Scientist: A phenylalanine on a strand of our target, a BolA family transcriptional regulator from Pseudomonadota, lies beneath an antibody Fv's heavy CDR-H3 loop.

The target is: MKAVDIEARISAGLEGAQVSVETDDEHHYFVTVIWTGFEGMAPLARQRAVYATLGDAFATGAVHALALKTWTPDQAK

The starting Fv is: VH: QVQLVESGGGVVQPGRSLRLSCAASGFTFSKKKMHWVRQAPGKGLEWVALIYYDGSEKYYADSVKGRFTISRDNSKNTVYLQVNTLRAEDTALYYCARYTLSYGEPPINVLDYWGQGTLVTVSS VL: QSVLTQPPSVSAAPGQMVTISCSGSSSNIYIGDASWYQHLPGTAPKLLIYDTDKRPSGIPDRFSGSKSGTSVTLGITGLQTGDEADYYCGTRGISHKDWVFGGGTKLTVL

Folding the sequences together gives this model.
């Protein structure tokens, strides 16, 4: 998938999130998500929330892996 | 081993042009974004330009926008910087640098390999 | 001037420790993405630290990094005369359309 398509899916699922997506092969993605909704979430819960926005993309092989950074706005400043 | 070698610098008068080259080896060049970074005498590092791995996107610092053009030839493993309408403040050592994106744990997004630079001197 | 602020210089004696700060808050950067670069005179710049506190292979553990608030910090212990260099923090822009360096810090080992 193109980086913009990954960005669009995450943005649609995490309303109001600031999303940055990079890839050099359109199968592996470096993703940074800044979202107020992460407040009070442990890191694993944040990861699950991001993965949930991508639905079946892993099962179809369109996405192989994400490297994630998940921040609240205060953590990102 | 990764190697980046810049060339094409020299002494030129203001308003003239040069074409800088950076020959790359030791990695899959067509999968890497490339940057140009310069250092004026007595100054710090200043980012100049970047180009996407396929040449589809090119971005410039405001200080050079409209005067400099970055390009690449993936068949020659080479990135270029066309430096036009040179000014005294463009006098600098020009480095090329490889941008590396890693998807491992931890992930990275860094300028991990640099050349030795090519000197551009703009003087009247 | 850069959105990433570093002290212009630091100094210490061989065997001592220094820290170099890099601070910035901008809609275009995530300070947590910052990496550190060593620039020895007459050589290519060299990556020292990435992802706040990670060392590439070949970088000794006397180089360290940390983050607090809007700042990252490079720490160097057991100073050697060969550590005398300029040190830069740098990071990508959030939209992947630029790169930002701090102004650099000159380390003098006395």
């Amino acid at each position: 998938m193109k980086a913009v398509d990954i960005e669009a899916r995450i943005s649609a699922g995490l309303e109001g999130a600031q999303v940055s997506v990079e890839t050099d092969d359109e199968h592996h993605y470096f993703v940074t998500v800044i979202w107020t909704g992460f407040e009070g979430m442990a890191p694993l819960a944040r990861q699950r929330a991001v993965y949930a926005t991508l639905g079946d993309a892993f099962a179809t092989g369109a996405v192989h892996a994400l490297a994630l950074k998940t921040w609240t706005p205060d953590q990102a400043k | 081993q990764v190697q980046l070698v810049e060339s094409g610098g020299g002494v030129v008068q203001p308003g003239r042009s040069l074409r800088l080259s950076c020959a790359a080896s030791g990695f899959t060049f067509s999968k890497k974004k490339m940057h140009w970074v310069r250092q004026a005498p007595g100054k710090g590092l200043e980012w100049v330009a970047l180009i996407y791995y396929d040449g589809s996107e090119k971005y410039y610092a405001d200080s050079v926008k409209g005067r400099f053009t970055i390009s690449r030839d993936n068949s020659k493993n080479t990135v270029y910087l066309q430096v036009n309408t040179l000014r005294a403040e463009d006098t600098a050592l020009y480095y090329c640098a490889r941008y590396t994106l890693s998807y491992g744990e931890p992930p990275i997004n860094v300028l991990d390999y640099w050349g030795q630079g090519t000197l551009v001197t703009v003087s009247s | 001037q850069s959105v990433l602020t570093q002290p212009p210089s630091v100094s210490a004696a061989p065997g001592q420790m220094v820290t170099i700060s890099c601070s910035g808050s901008s809609s275009n950067i995530y300070i947590g993405d910052a990496s550190w670069y060593q620039h020895l005179p007459g050589t290519a710049p060299k990556l020292l630290i990435y992802d706040t506190d990670k060392r590439p292979s070949g970088i000794p553990d006397r180089f360290s990094g940390s983050k607090s608030g809007t700042s990252v910090t490079l720490g160097i212990t057991g100073l050697q005369t060969g550590d005398e260099a300029d040190y830069y923090c740098g990071t990508r822009g959030i939209s992947h359309k630029d790169w930002v360096f701090g102004g650099g810090t000159k380390l003098t080992v006395l």

Colleague: That is Phe30. Numbering runs sequentially along each chain, and residues not marked heavy or light are the target's. All structures and binding outcomes here are computed, not measured.

Scientist: Take heavy Tyr99Gln with heavy Tyr103Arg. Heavy Tyr99 hydrogen-bonds to Glu22; heavy Tyr103 bonds to Asp24 and rests against His28, Tyr29 and Phe30. True or false: this mutant binds less tightly than the starting baseline.

Colleague: True, as predicted, and no reliable pose emerges. Flexible polar side chains probably cannot replace the rings' packing.

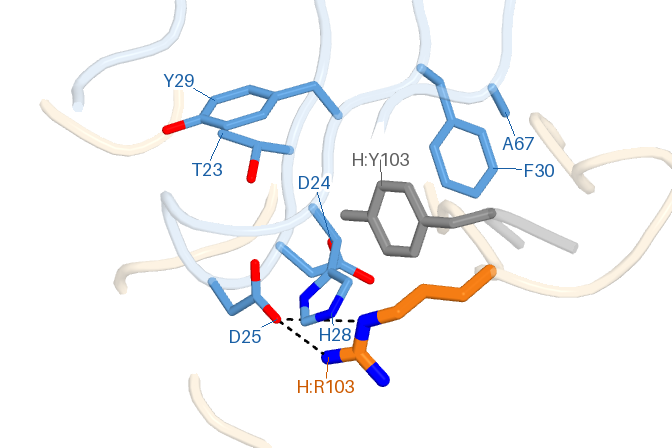
Heavy Tyr103Arg near Asp24, His28 and Phe30, with the old side chain gray, the new orange and target residues blue. Each close-up shows one of several predicted models, with close polar atoms joined by dashes; the description keeps to bonds found in a majority of the models.

Scientist: Heavy Pro107 sits against Phe30 and Ala67, and heavy Ile108 grazes Phe30. Does heavy Pro107Ile with heavy Ile108Trp improve binding?

Colleague: No, predicted binding worsens, and the placement is uncertain. Added bulk or lost proline rigidity may disturb the loop.

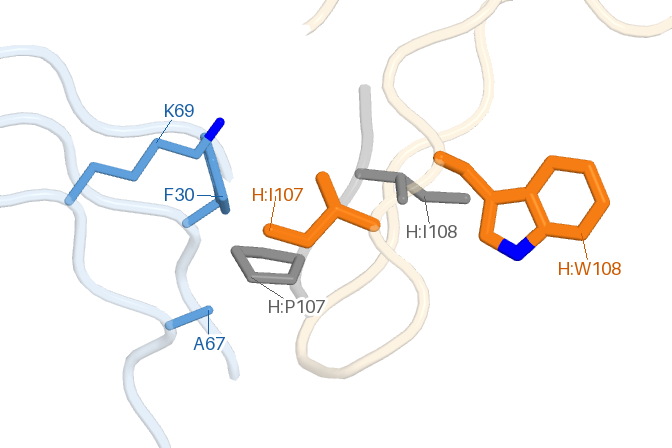
Heavy Pro107Ile and Ile108Trp with Phe30, Ala67 and Lys69.

Scientist: Heavy Leu101 touches Glu22, Thr23 and Phe30; light Ile94's backbone bonds to Ser20. How does heavy Leu101Ile with light Ile94Phe alter recognition?

Colleague: Predicted recognition improves greatly, making this the baseline. Heavy Ile101 trades Thr23 for Asp24. Light Phe94 keeps the backbone bond and spreads over Gln18, Val19, Ser20, Thr32 and Ile34. A flat ring plausibly suits that strand surface, though both substitutions may contribute.

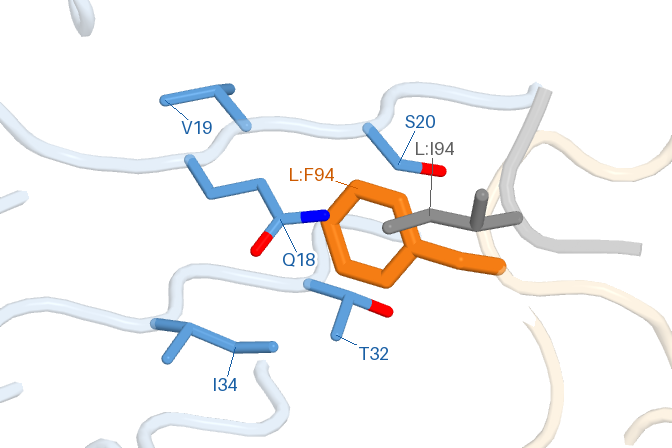
Light Ile94Phe with Gln18, Val19, Ser20, Thr32 and Ile34.

Scientist: Neither heavy Tyr52 nor light Asp53 makes lasting contact. Is heavy Tyr52Arg with light Asp53Asn tighter or looser than the baseline?

Colleague: Neither; predicted affinity roughly matches, and the baseline stays. The replacements also remain off the target, which may explain it.

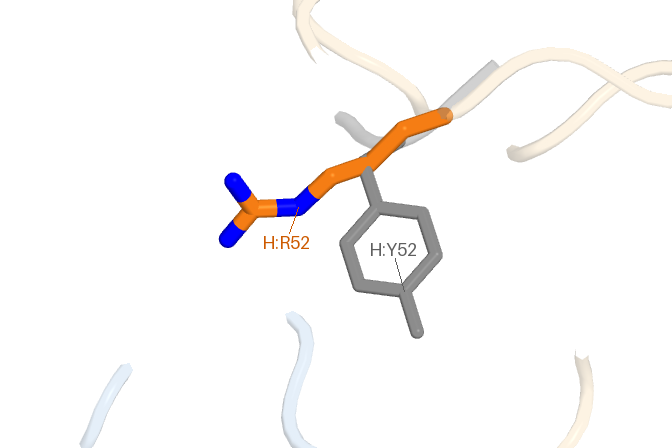
Heavy Tyr52Arg, with no target residue close enough to draw.

Scientist: Heavy Pro107 contacts Phe30 and Ala67; light His96 hydrogen-bonds to Ser20 and Glu22. Can you tell me how binding shifts with heavy Pro107Thr and light His96Phe?

Colleague: It hardly shifts in the prediction, so neither is kept. Heavy Thr107 retains Phe30 and bonds to Lys69, while light Phe96 lies against Gln18, Ser20 and Ile34. These gains perhaps offset the histidine's lost bonds.

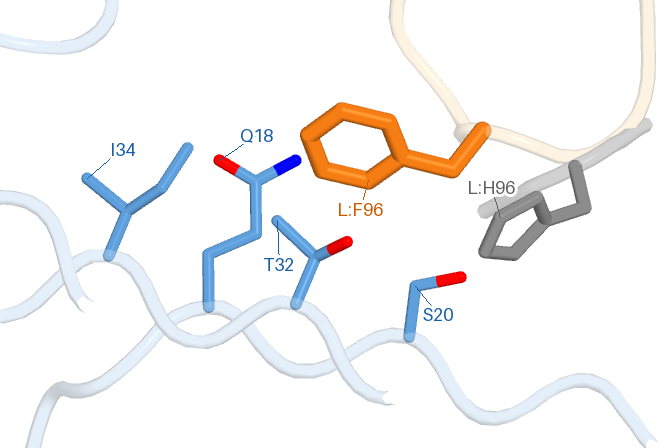
Light His96Phe near Gln18, Ser20 and Ile34, with the old binder laid onto the new pose.

Scientist: Heavy Ser102 brushes Phe30 and Ala67; light Asp51 forms a salt bridge with Lys69. True or false: heavy Ser102Tyr with light Asp51Lys binds less tightly.

Colleague: True, much less tightly in the prediction. Neither replacement holds a contact. A lysine facing Lys69 probably brings repulsion, even though light Asp33 takes over the bridge.

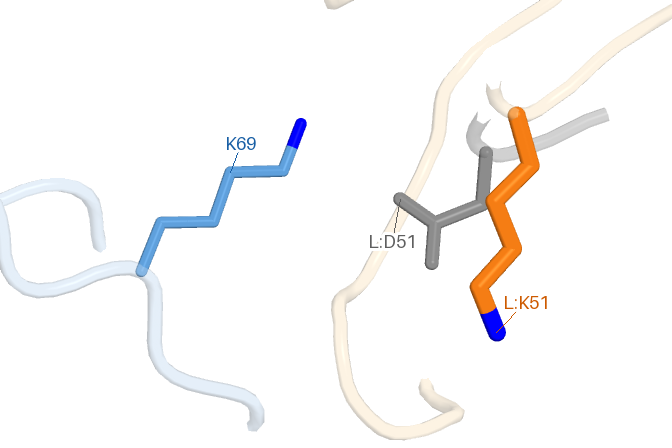
Light Asp51Lys with Lys69.

Scientist: Light Phe94 covers the patch around Ser20, which light Ser95 just reaches. Does light Phe94Ile with light Ser95Val improve binding?

Colleague: No, predicted binding is far worse. Light Val95 meets Gln18, but the isoleucine keeps only Thr32 and the backbone bond to Ser20. That suggests the ring's breadth matters, without isolating it.

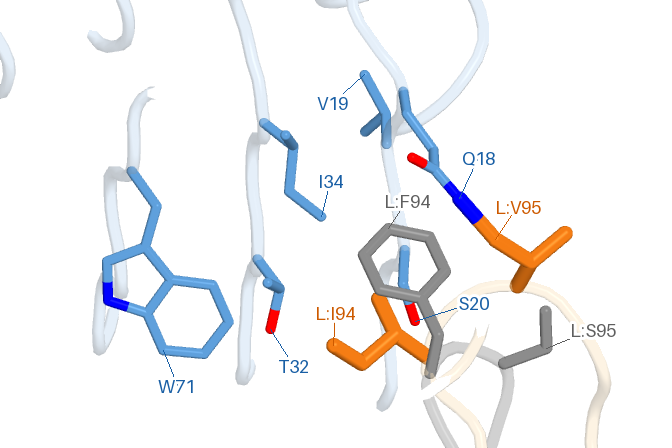
Light Phe94Ile and Ser95Val with Gln18, Ser20, Thr32 and Ile34.

Scientist: Heavy Tyr99 bonds to and leans on Glu22; light Asp33 skims Phe30 and Lys69. How does heavy Tyr99Asp with light Asp33Asn alter recognition?

Colleague: Predicted recognition worsens sharply, with no dependable pose. Putting an acid beside Glu22 while removing one near Lys69 is probably unfavorable on both sides.

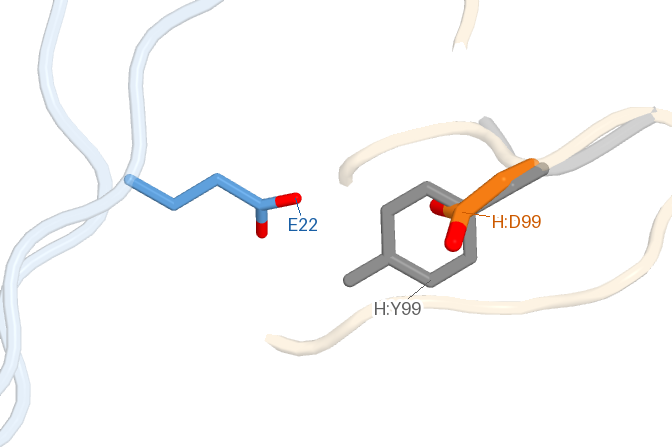
Heavy Tyr99Asp with Glu22, the mutant laid onto the earlier design's pose.

Scientist: Light Arg92 hydrogen-bonds to Thr32, which light Phe94's ring also covers. Is light Arg92Thr with light Phe94Ser tighter or looser?

Colleague: Far looser, by prediction, and the binder finds no convincing position. Both replacements are probably too short to span the strands.

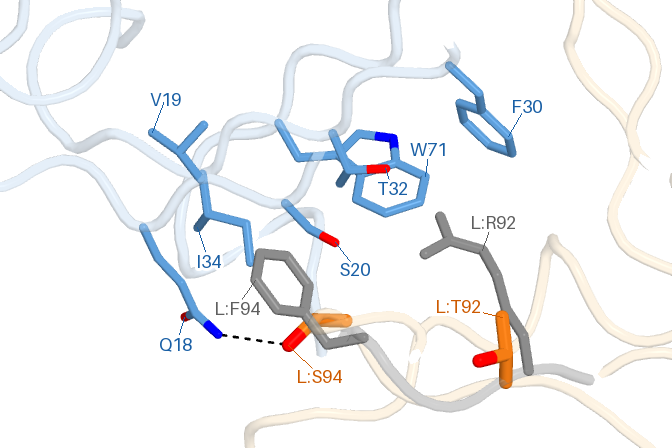
Light Phe94Ser and Arg92Thr with Ser20, Phe30, Thr32 and Ile34.

Scientist: Heavy Tyr103 engages Asp24 and His28 through Phe30; light Arg92 bonds to Thr32. How does binding shift with heavy Tyr103Ser and light Arg92Thr?

Colleague: Steeply downward in the prediction, leaving the pose unresolved. Serine keeps a hydroxyl but presumably lacks tyrosine's reach and surface. The arginine's loss may matter too.

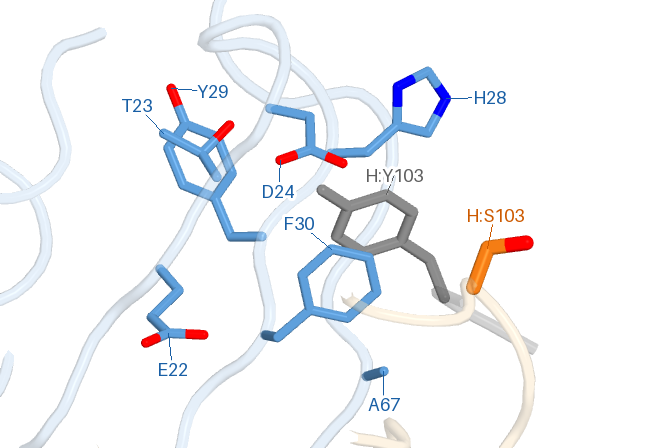
Heavy Tyr103Ser with Asp24, His28, Tyr29 and Phe30.

Scientist: Heavy Tyr53 rests on Asp24, and light Asp51 pairs with Lys69. True or false: heavy Tyr53Lys with light Asp51Pro binds less tightly.

Colleague: True, it is predicted to be weaker. Heavy Lys53 bonds to Asp24's backbone without forming a salt bridge, and light Pro51 makes no stable contact. Light Asp33 again picks up Lys69, apparently without making up the losses.

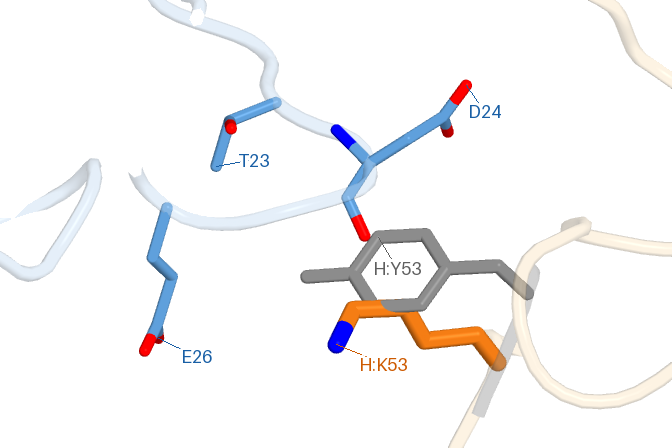
Heavy Tyr53Lys with Thr23, Asp24 and Glu26.

Scientist: Light Gly32 only grazes Lys69 and Trp71; light Asp53 has no regular partner. Does light Gly32Ala with light Asp53Asn improve binding?

Colleague: Yes, predicted binding improves, and this becomes the baseline. Light Ala32 nestles against Trp71 and Ala76, and both it and light Ile31 form backbone-to-backbone bonds with Ala76. The methyl may fill a gap and steady the loop. Light Asn53 stays off the target, though an indirect contribution is possible.

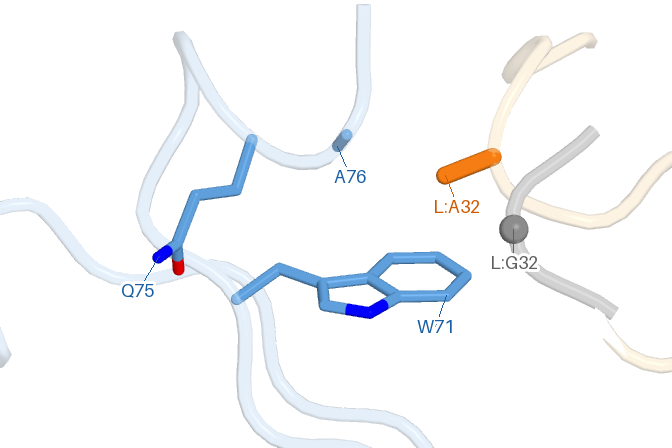
Light Gly32Ala with Trp71, Gln75 and Ala76.

Scientist: Heavy Tyr52 and light Gly93 both lack steady contacts. How does heavy Tyr52Arg with light Gly93Asp alter recognition?

Colleague: Predicted recognition worsens. Heavy Arg52 gains a salt bridge with Glu26, but light Asp93 finds no partner and light Phe94 loses its backbone bond to Ser20. The arginine appeared in a neutral pair earlier, so I suspect that replacing the glycine distorts the loop.

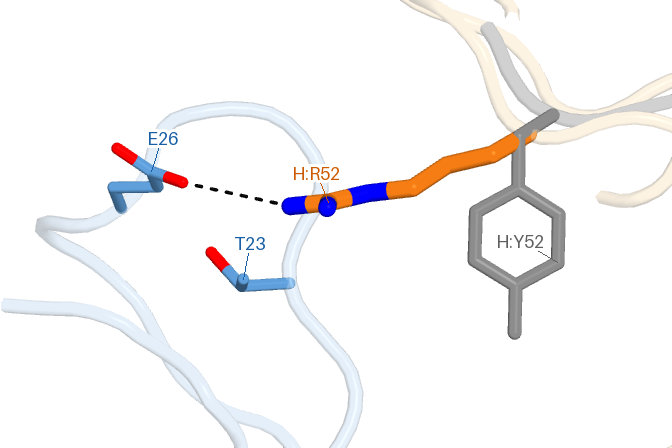
Heavy Tyr52Arg with Thr23 and Glu26.

Scientist: Heavy Ile108 brushes Phe30, and light Asp98 has no lasting contact. Is heavy Ile108Thr with light Asp98Gly tighter or looser?

Colleague: Tighter, as modelled, so it becomes the baseline. Heavy Thr108 only skims Phe30 and Lys69, and light Gly98 stays clear, so their own contacts explain little. The benefit may be indirect: heavy Pro107 adds Leu68 and a backbone bond to Lys69, and light Arg92 forms a salt bridge with Glu22.

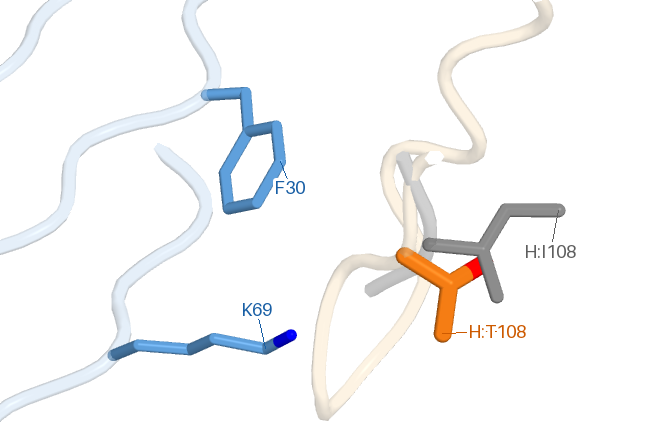
Heavy Ile108Thr with Phe30 and Lys69.

Scientist: Heavy Lys33 pairs with Glu22, and heavy Pro107 now touches Phe30 and Ala67 through Lys69. Can you tell me how binding shifts with heavy Lys33Asp and heavy Pro107Trp?

Colleague: Far downward in the prediction, with no trustworthy pose. The charge reversal probably repels Glu22, and the tryptophan may add strain.

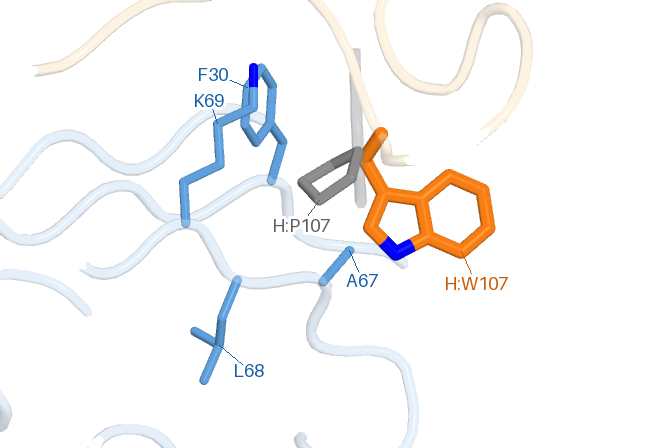
Heavy Pro107Trp near Phe30, Ala67, Leu68 and Lys69, the mutant laid onto the earlier design's pose.

Scientist: Heavy Pro107 has those same contacts, and light Phe94 covers the patch around Ser20. True or false: heavy Pro107Trp with light Phe94Ser binds less tightly.

Colleague: True, predicted binding is much weaker. Heavy Trp107 keeps most of the proline's contacts and adds Val31, but heavy Tyr103 loses Asp24, and light Ser94 merely brushes Gln18. A displaced heavy loop and the missing ring could both be responsible.

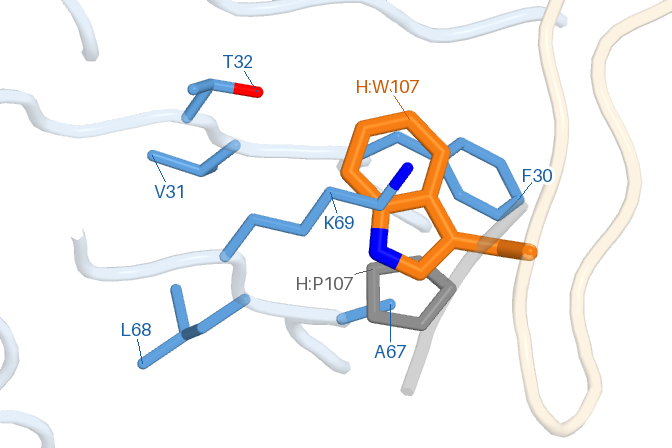
Heavy Pro107Trp with Phe30, Val31, Ala67 and Lys69.

Scientist: Which design comes out best overall?

Colleague: The one carrying heavy Leu101Ile and Ile108Thr with light Gly32Ala, Asp53Asn, Ile94Phe and Asp98Gly. Its interface is confidently modelled, and its predicted binding is far better than the start's.

Its sequence is: VH: QVQLVESGGGVVQPGRSLRLSCAASGFTFSKKKMHWVRQAPGKGLEWVALIYYDGSEKYYADSVKGRFTISRDNSKNTVYLQVNTLRAEDTALYYCARYTISYGEPPTNVLDYWGQGTLVTVSS VL: QSVLTQPPSVSAAPGQMVTISCSGSSSNIYIADASWYQHLPGTAPKLLIYDTNKRPSGIPDRFSGSKSGTSVTLGITGLQTGDEADYYCGTRGFSHKGWVFGGGTKLTVL

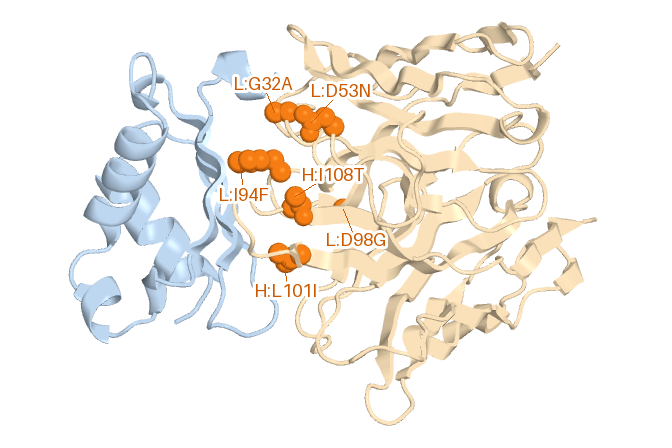
The final complex, target pale blue and binder pale orange, with side chains that differ from the start as orange spheres.

Scientist: What does this target want from a binder?

Colleague: The predictions favor aromatic rings at light 94, across the Ser20 and Ile34 patch, and at heavy 103, between Asp24 and Phe30. Around Glu22 they favor heavy Lys33, heavy Tyr99 and light Arg92; facing Lys69, an acid at light 51, supported by light Asp33. Compact residues suit the close approaches: alanine at light 32 against Trp71 and Ala76, and proline, perhaps threonine, at heavy 107.

Since the substitutions come in pairs, individual roles remain inferences. The predictions argue against shrinking those rings, adding bulk at heavy 107, replacing light Gly93 with aspartate, and placing an acid beside Glu22 or a lysine opposite Lys69.